# Molecular recognition at the histidine pocket of a SixA phosphatase

A histidine near the start of the chain, typically the catalytic residue in this family, marks the site on the SixA phosphatase family protein of Candidatus Trichorickettsia mobilis. The binder is a 79-residue miniprotein. All structures here are modelled, and every verdict on binding is a prediction drawn from them rather than a measurement.

Target: MKRIILMRHAAATKSSSVSDFNSQLNGMGESQAIAAGNFIANLGIDQVLVSPTKRTTQTLSIILQQVEIPEIESVRALYESSSSKIIEIISGTADNINNLMILGHNPTIYQLVLELAQNSSKEYERMLTTTMSTAQIVVIEFTDLVDWRKISLQLGKGSITHIFNPNLELGEN

Starting binder: MKISKEQYDERVDTILKVLQHRLKLSDEEKNELRKRLKESGPEKAKEILEEIKKKYKDKDPNLEEVLEDYLKFLLGGSV

Structure prediction before any mutation:
Amino acid sequence: MKRIILMRHAAATKSSSVSDFNSQLNGMGESQAIAAGNFIANLGIDQVLVSPTKRTTQTLSIILQQVEIPEIESVRALYESSSSKIIEIISGTADNINNLMILGHNPTIYQLVLELAQNSSKEYERMLTTTMSTAQIVVIEFTDLVDWRKISLQLGKGSITHIFNPNLELGEN
Amino acid sequence: MKISKEQYDERVDTILKVLQHRLKLSDEEKNELRKRLKESGPEKAKEILEEIKKKYKDKDPNLEEVLEDYLKFLLGGSV
């Protein structure tokens, strides 16, 4: 069994004086990332692929205060490329990795959820009619996936087991 | 414009995978939208996505946010 844990970065400040690449988390985003770290701590993440932007690396830095992740890889394609390129990158994951986390941006993270998950499930329909909020996490399981090289044969077959939204967890957000 | 024509066209194909399913577009409707987006390029992408928003907003109240993300994506950004 393999899992893909898909996460959008936490809330960031938009400023015309700072490049998009360098935009930083705001106070809400820091709180969201702490809540996300608490959720992730129980998943046993083996590897994270993270976009190199400031907001994604800051999100990960906060999570790492709470969680040990043995393998961390910066992947520029999470910022610059489409979901099809990311699926190709996933196919190169080492077979000893069972729980692969991907920390990136919309729309690519949202696209990945909908391309991987069973399109007949109520969880798919919920995601299809909404979007991914900042710091939201979707956990997708692949019962029949043993070899990451075969991930493209598993499109539309993943089971969403968790949809974690830190804004609901934080209440007043 | 910070992405190539090839990258733009790939991004068009990517967003249409979800939009076809979300908006229940026929294959013909999807292919026509694909041609419009690819032929017009990023300069007209906003107009085309606004037409889609106007057409479907009563049936899909969360569509505006998704289309705003898609516009930024077609122009080379991420959110």

The histidine is the target's His9, and Arg8, Arg55 and His105 lie nearby. The binder meets the site with helix 1, helix 4 and its C-terminal tail. Each round alters the working design, the best so far. Swapped residues are always the binder's, and the partners they touch are the target's.

## The tail and the rim

The first round makes H21I, D60N and S78N. His21 rests on Leu128, and Asp60 grazes Thr129. Ser78 lies against Tyr79 and His105, hydrogen-bonding to the Tyr79 backbone and, through its own backbone, to Arg55. Predicted binding improves, and this becomes the working design. Ile21 keeps Leu128, Asn60 has no steady partner, and the Asn78 side chain bonds to Arg55 and His105. The amide plausibly suits this polar pocket, though the swaps share the credit.

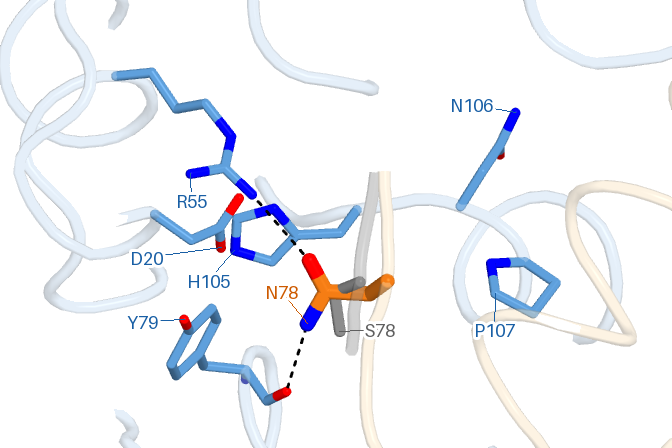
S78N beside Arg55, Tyr79 and His105, with the old side chain gray, the new one orange and target residues blue. Only one of the repeated predictions is pictured each time, with dashes for its possible hydrogen bonds; the description keeps to bonds found in a majority of the models.

Next come N62L and E65D. Asn62 bonds to the Thr129 backbone and touches Thr130, while Glu65 leans on Thr131. The computed call is unfavorable. Leu62 still touches Thr130 but has no polar group for the bond, and Asp65 seems too short to hold Thr131.

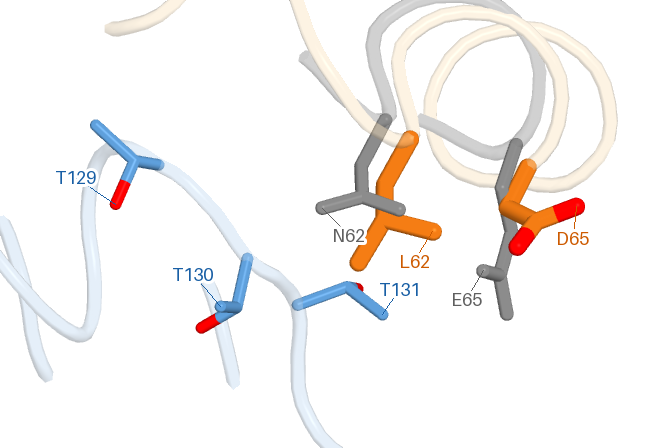
N62L and E65D near Thr129, Thr130 and Thr131.

R22F, E65N and V79Q follow. Arg22 bonds to Tyr110 and the backbones of Leu128 and Thr130, Glu65 touches Thr131, and Val79 sits against Asn106, bonding backbone to backbone. The swaps push predicted binding far downward. No reliable pose emerges, so contacts cannot explain the result, although phenylalanine lacks arginine's hydrogen-bond donors.

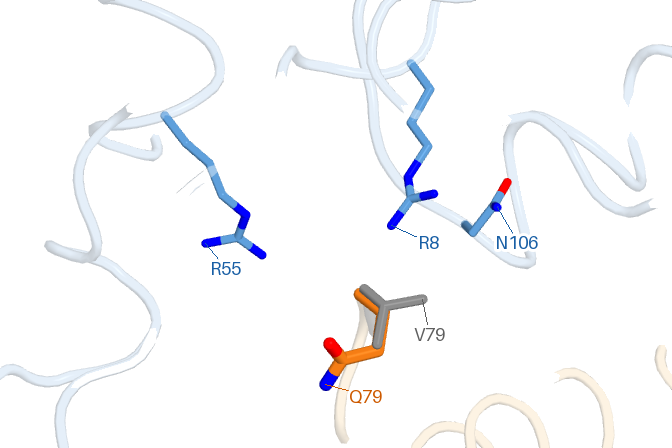
V79Q with Arg8, Arg55 and Asn106.

## The face around the target's Tyr110 and Gln111

T14I and V18R alter the middle of helix 1. Thr14 contacts Ser82 and Gln111, and Val18 lies on Gln111 and Leu114. Modelled binding deteriorates sharply. Again the binder cannot be placed with confidence; larger side chains may crowd this face.

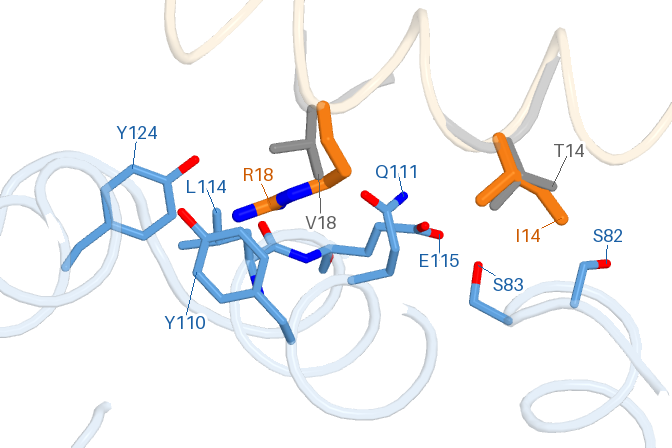
T14I and V18R, laid onto the earlier design's pose, near Ser82, Gln111 and Leu114.

The next round combines I15V, R22Q and Y70N. Ile15 brushes Gln111, Arg22 holds Tyr110 and the rim backbone, and Tyr70 covers Pro107 and bonds to Gln111. The prediction is strongly unfavorable. Val15 changes little, Gln22 keeps its bonds to Tyr110 and Leu128 but loses Thr130, and Asn70 hardly reaches either partner. Lost reach and lost ring surface probably both matter.

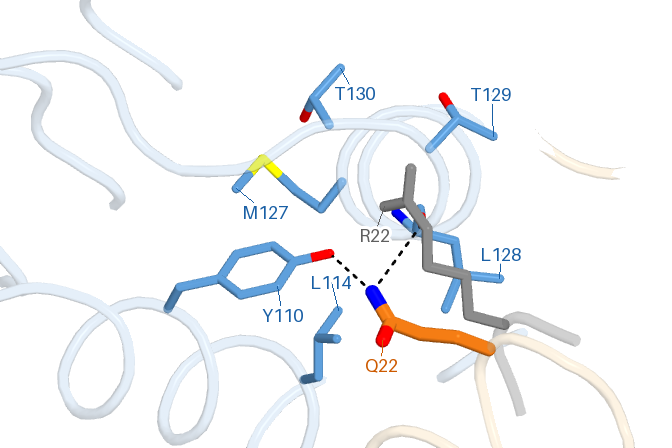
R22Q among Tyr110, Leu114, Leu128 and Thr130.

E10S, I21L and V66I replace a glutamate bonded to Ser82 and Ser84, an isoleucine on Leu128 and a valine on Tyr110. Expected binding drops steeply. Ser10 has no lasting partner, Leu21 only skims Tyr124 and Leu128, and Ile66 contacts Thr131 instead of Tyr110. Even similar nonpolar shapes may not be interchangeable here.

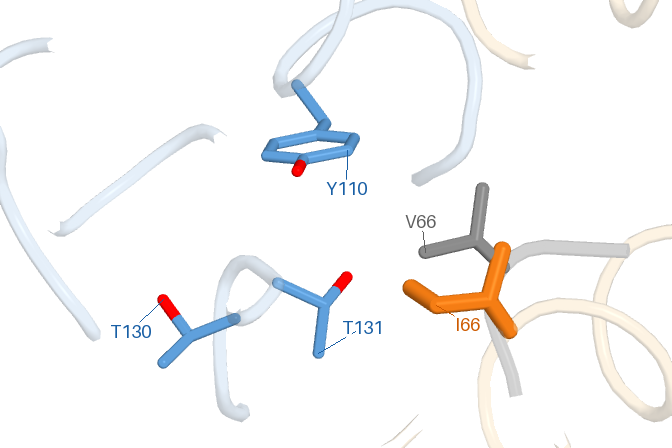
V66I near Tyr110, Thr130 and Thr131.

N62T and Y70F revisit the asparagine at Thr129 and Thr130 and the tyrosine on Pro107 and Gln111. Binding is predicted to weaken greatly. Thr62 preserves the asparagine's contacts, while Phe70 keeps Pro107 but loses Gln111. This points toward the tyrosine hydroxyl, though neighbouring contacts also slip.

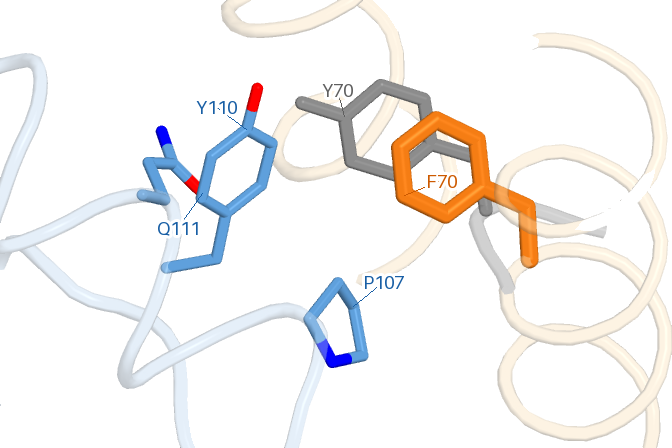
Y70F beside Pro107, Tyr110 and Gln111.

## The pocket at the target's His105 and Asn106

N78Q and V79N change the tail, where Asn78 bonds to Arg55, His105 and the Tyr79 backbone, and Val79 rests on Asn106. The computed call is favorable, and the pair joins the working design. Gln78 bonds to the backbones of the target's Leu78, Tyr79, Ser81 and Thr108 and to the Thr108 side chain, while its own backbone holds Arg55. Asn79 keeps the backbone bond to Asn106. Elsewhere, the binder's Asp69 gains contact with Pro107 and a bond to Asn106, and its Lys72 forms a salt bridge with Asp20. One extra methylene apparently carries the amide into a nest of polar groups.

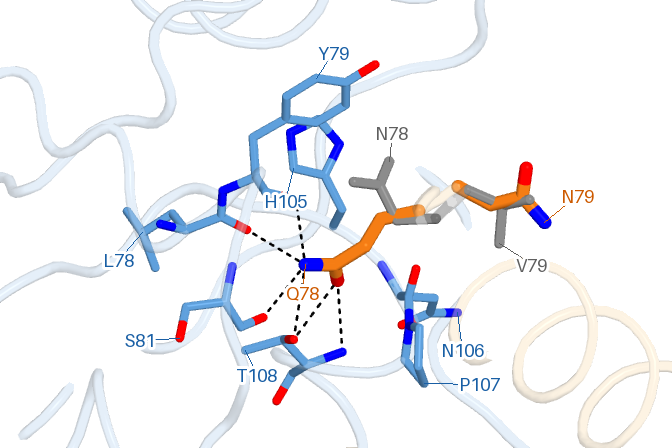
N78Q and V79N with the target's Leu78, Tyr79, Ser81, Asn106 and Thr108.

Q7R and Q78N pair a glutamine lacking steady contacts with the one in that nest. They push predicted binding downward. Arg7 finds the Glu80 backbone, but Asn78 returns to its earlier partners and the Asp20 salt bridge disappears. The shorter reach is the likely cost.

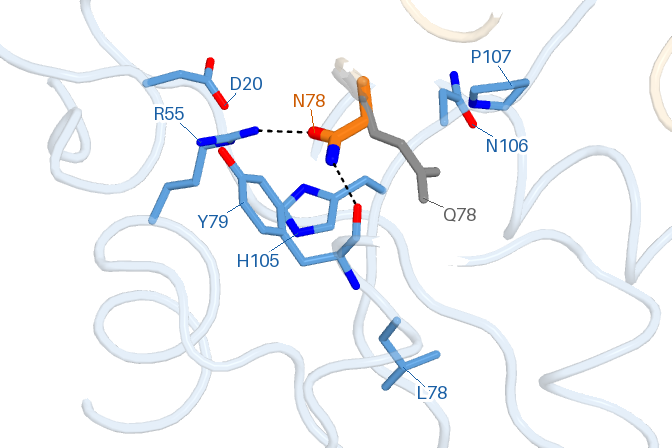
Q78N near Arg55, Tyr79 and His105.

Q7R then accompanies D69E. Gln7 has no steady partner, and Asp69 bonds to Asn106 and lies against Pro107. Modelled binding worsens markedly. Arg7 stays unengaged, while Glu69 keeps the Asn106 bond and forms a salt bridge with Arg8 but leaves Pro107. The binder's Glu10 loses both serines, suggesting that the new charge pair comes with poorer seating.

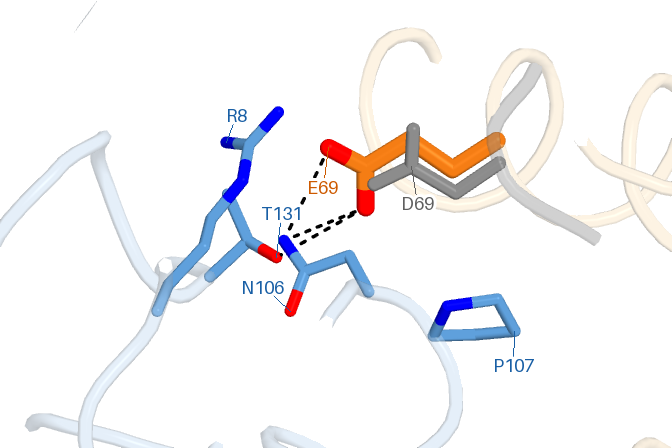
D69E with Arg8, Asn106 and Pro107.

## The rim at the target's Leu128, and the tail

V18I, R22I and E68K involve the valine on Gln111 and Leu114, the arginine bonded to Tyr110 and the rim, and a glutamate without steady contacts. The prediction is unfavorable. The pose shifts: Ile18 meets Pro107, Tyr110 and Gln111, Ile22 only grazes Tyr110 and Leu128, and Lys68 remains free. The added packing seems not to repay the arginine's bonds.

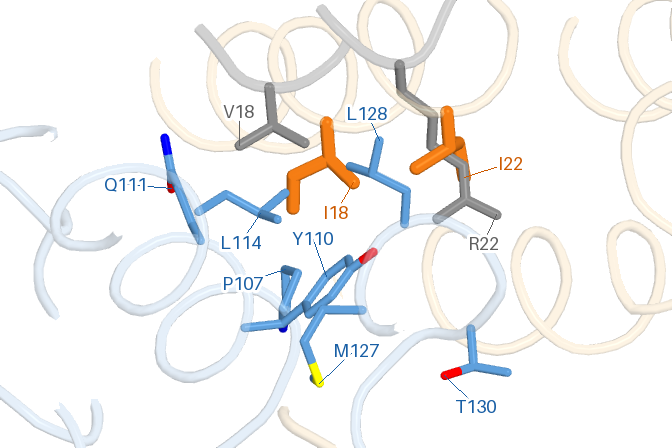
R22I and V18I near Pro107, Tyr110, Gln111 and Leu128.

R22I, Q78N and N79V change the rim arginine, the nested glutamine and the asparagine bonded to Asn106. Expected binding falls a long way. Ile22 again makes scant contact, Asn78 bonds only to the Tyr79 backbone, and Val79 rests on Asn106. Separate polar anchors appear to weaken together.

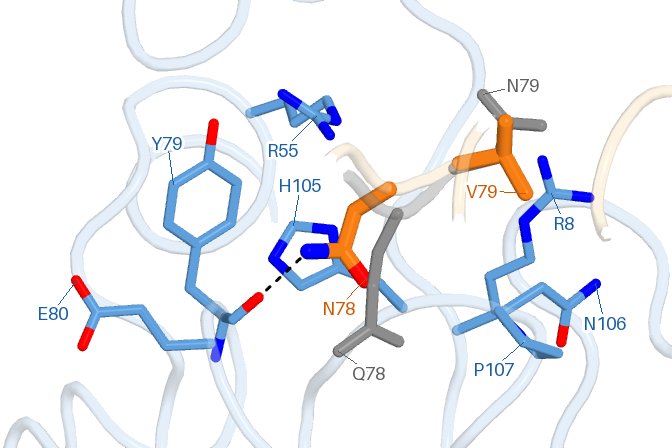
Q78N and N79V with Arg55, Tyr79, His105 and Asn106.

L16M, at a leucine with no steady target contact, joins Q78N and N79V, at the nest and Asn106. Predicted binding deteriorates greatly. Met16 stays off the target. Asn78 bonds to Arg55 and His105 and the Val79 backbone to Arg8, but the binder's Asp69 loses its Asn106 bond and Pro107. The tail may help seat helix 4.

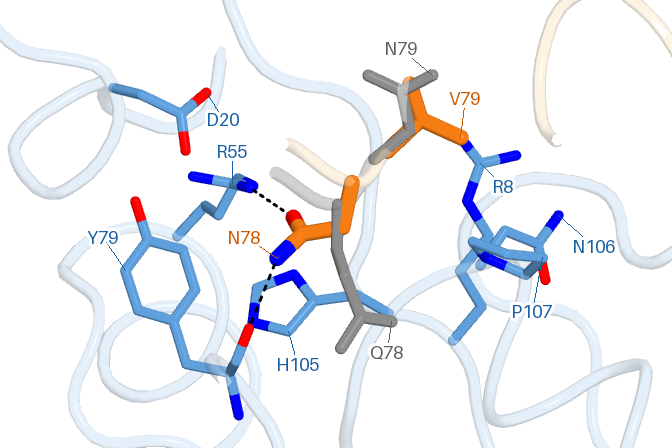
Q78N and N79V beside Arg8, Arg55, His105 and Asn106.

D69E, Q78N and N79V alter the aspartate on Asn106 and Pro107 and the same tail residues, both also touching Asn106. The computed call is strongly unfavorable. Glu69 bonds to Asn106 and Thr131 and the Val79 backbone to Arg8, but Asn78 keeps only its Tyr79 bond. The new bonds probably cannot replace glutamine's network.

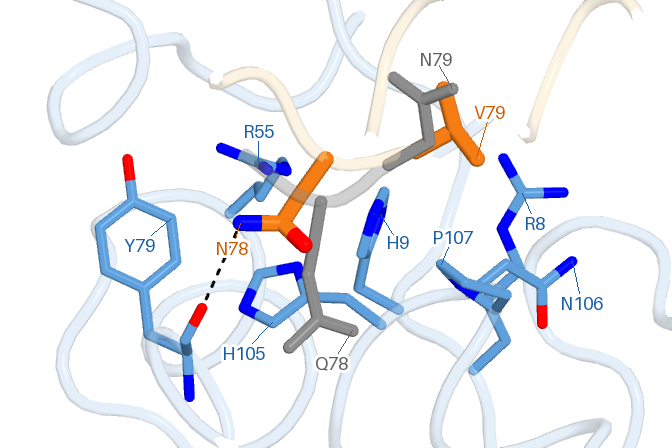
Q78N and N79V near Arg8, His9, Tyr79 and Asn106.

## The serine edge and the pocket mouth

E10V, I21K and E65Q replace the residues on Ser82 and Ser84, on Leu128 and on Thr131, respectively. They move predicted binding downward. Lys21 still lies on Leu128, presumably through its aliphatic stem, but Val10 and Gln65 scarcely touch Ser82 and Thr131. Losing the serine bonds is a plausible cause.

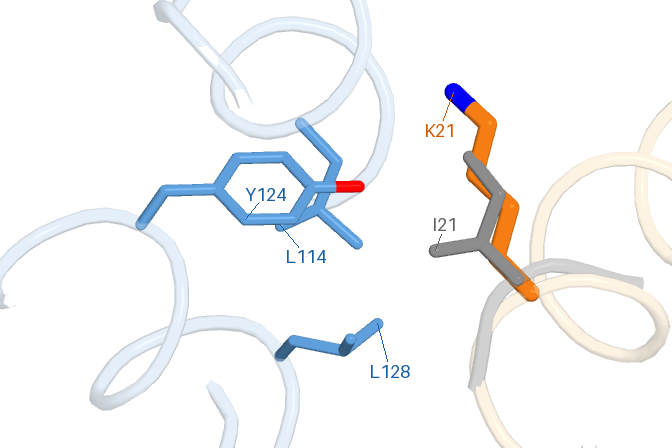
I21K with Leu114, Tyr124 and Leu128.

In the round with M1F, N62L and F73W, the old residues touch Glu80, Thr130, and Ser82 with Pro107, respectively. Modelled binding declines sharply. Phe1 leaves Glu80, while Leu62 and Trp73 keep their partners. The binder's Tyr70 loses its Gln111 bond, so the bulkier indole may displace its neighbours.

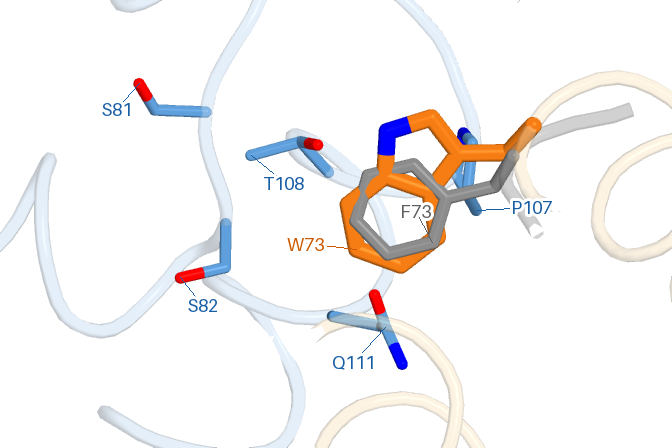
F73W beside Ser82, Pro107 and Gln111.

M1V, E65D and Q78I change the methionine on Glu80, the glutamate on Thr131 and the nested glutamine. The prediction is heavily unfavorable. Val1 disengages, Asp65 only brushes Thr131, and Ile78 lies against Tyr79, His105 and Asn106 without hydrogen bonds. Filling the pocket with hydrocarbon likely leaves its polar groups unsatisfied.

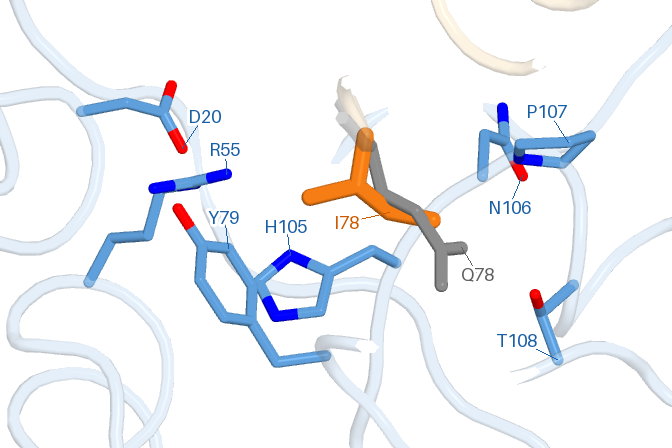
Q78I among Tyr79, His105, Asn106 and Thr108.

## The whole interface

The best design comes from the eighth round and differs from the start by H21I, D60N, S78Q and V79N. It is predicted to bind better than the start, with a confidently modelled interface.

Final binder: MKISKEQYDERVDTILKVLQIRLKLSDEEKNELRKRLKESGPEKAKEILEEIKKKYKDKNPNLEEVLEDYLKFLLGGQN

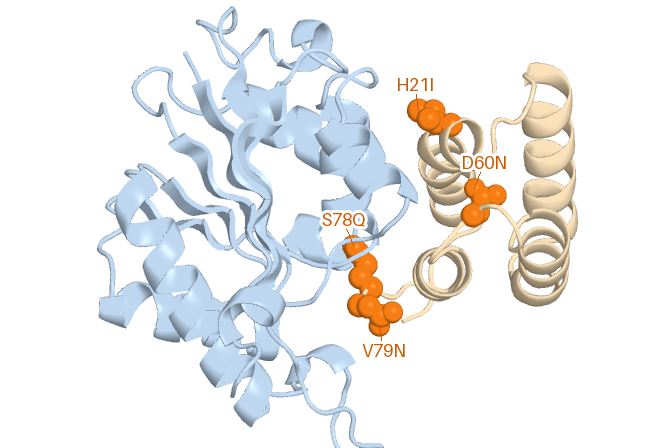
The final complex, with the target pale blue, the binder pale orange and side chains that differ from the start as orange spheres.

Because swaps come in groups, preferences at single positions remain inferences. The predictions favor a long amide, Gln78, in the pocket beside the target's His105 and Thr108, followed by Asn79 with its backbone on Asn106. On the binder's helix 1, they favor Glu10 for the serines, compact Thr14 and Val18 against Gln111, Ile21 on Leu128, and Arg22 donating hydrogen bonds along the rim. On helix 4, they favor Glu65 reaching Thr131, Val66 on Tyr110, the short acid Asp69 at Asn106, and Tyr70 and Phe73 over Pro107, with the tyrosine hydroxyl available to Gln111.

They argue against shortening the side chain at binder position 78 or making it nonpolar, replacing the arginine at 22, stripping the acid from 10, lengthening 69, and adding bulk at 14, 18 or 73.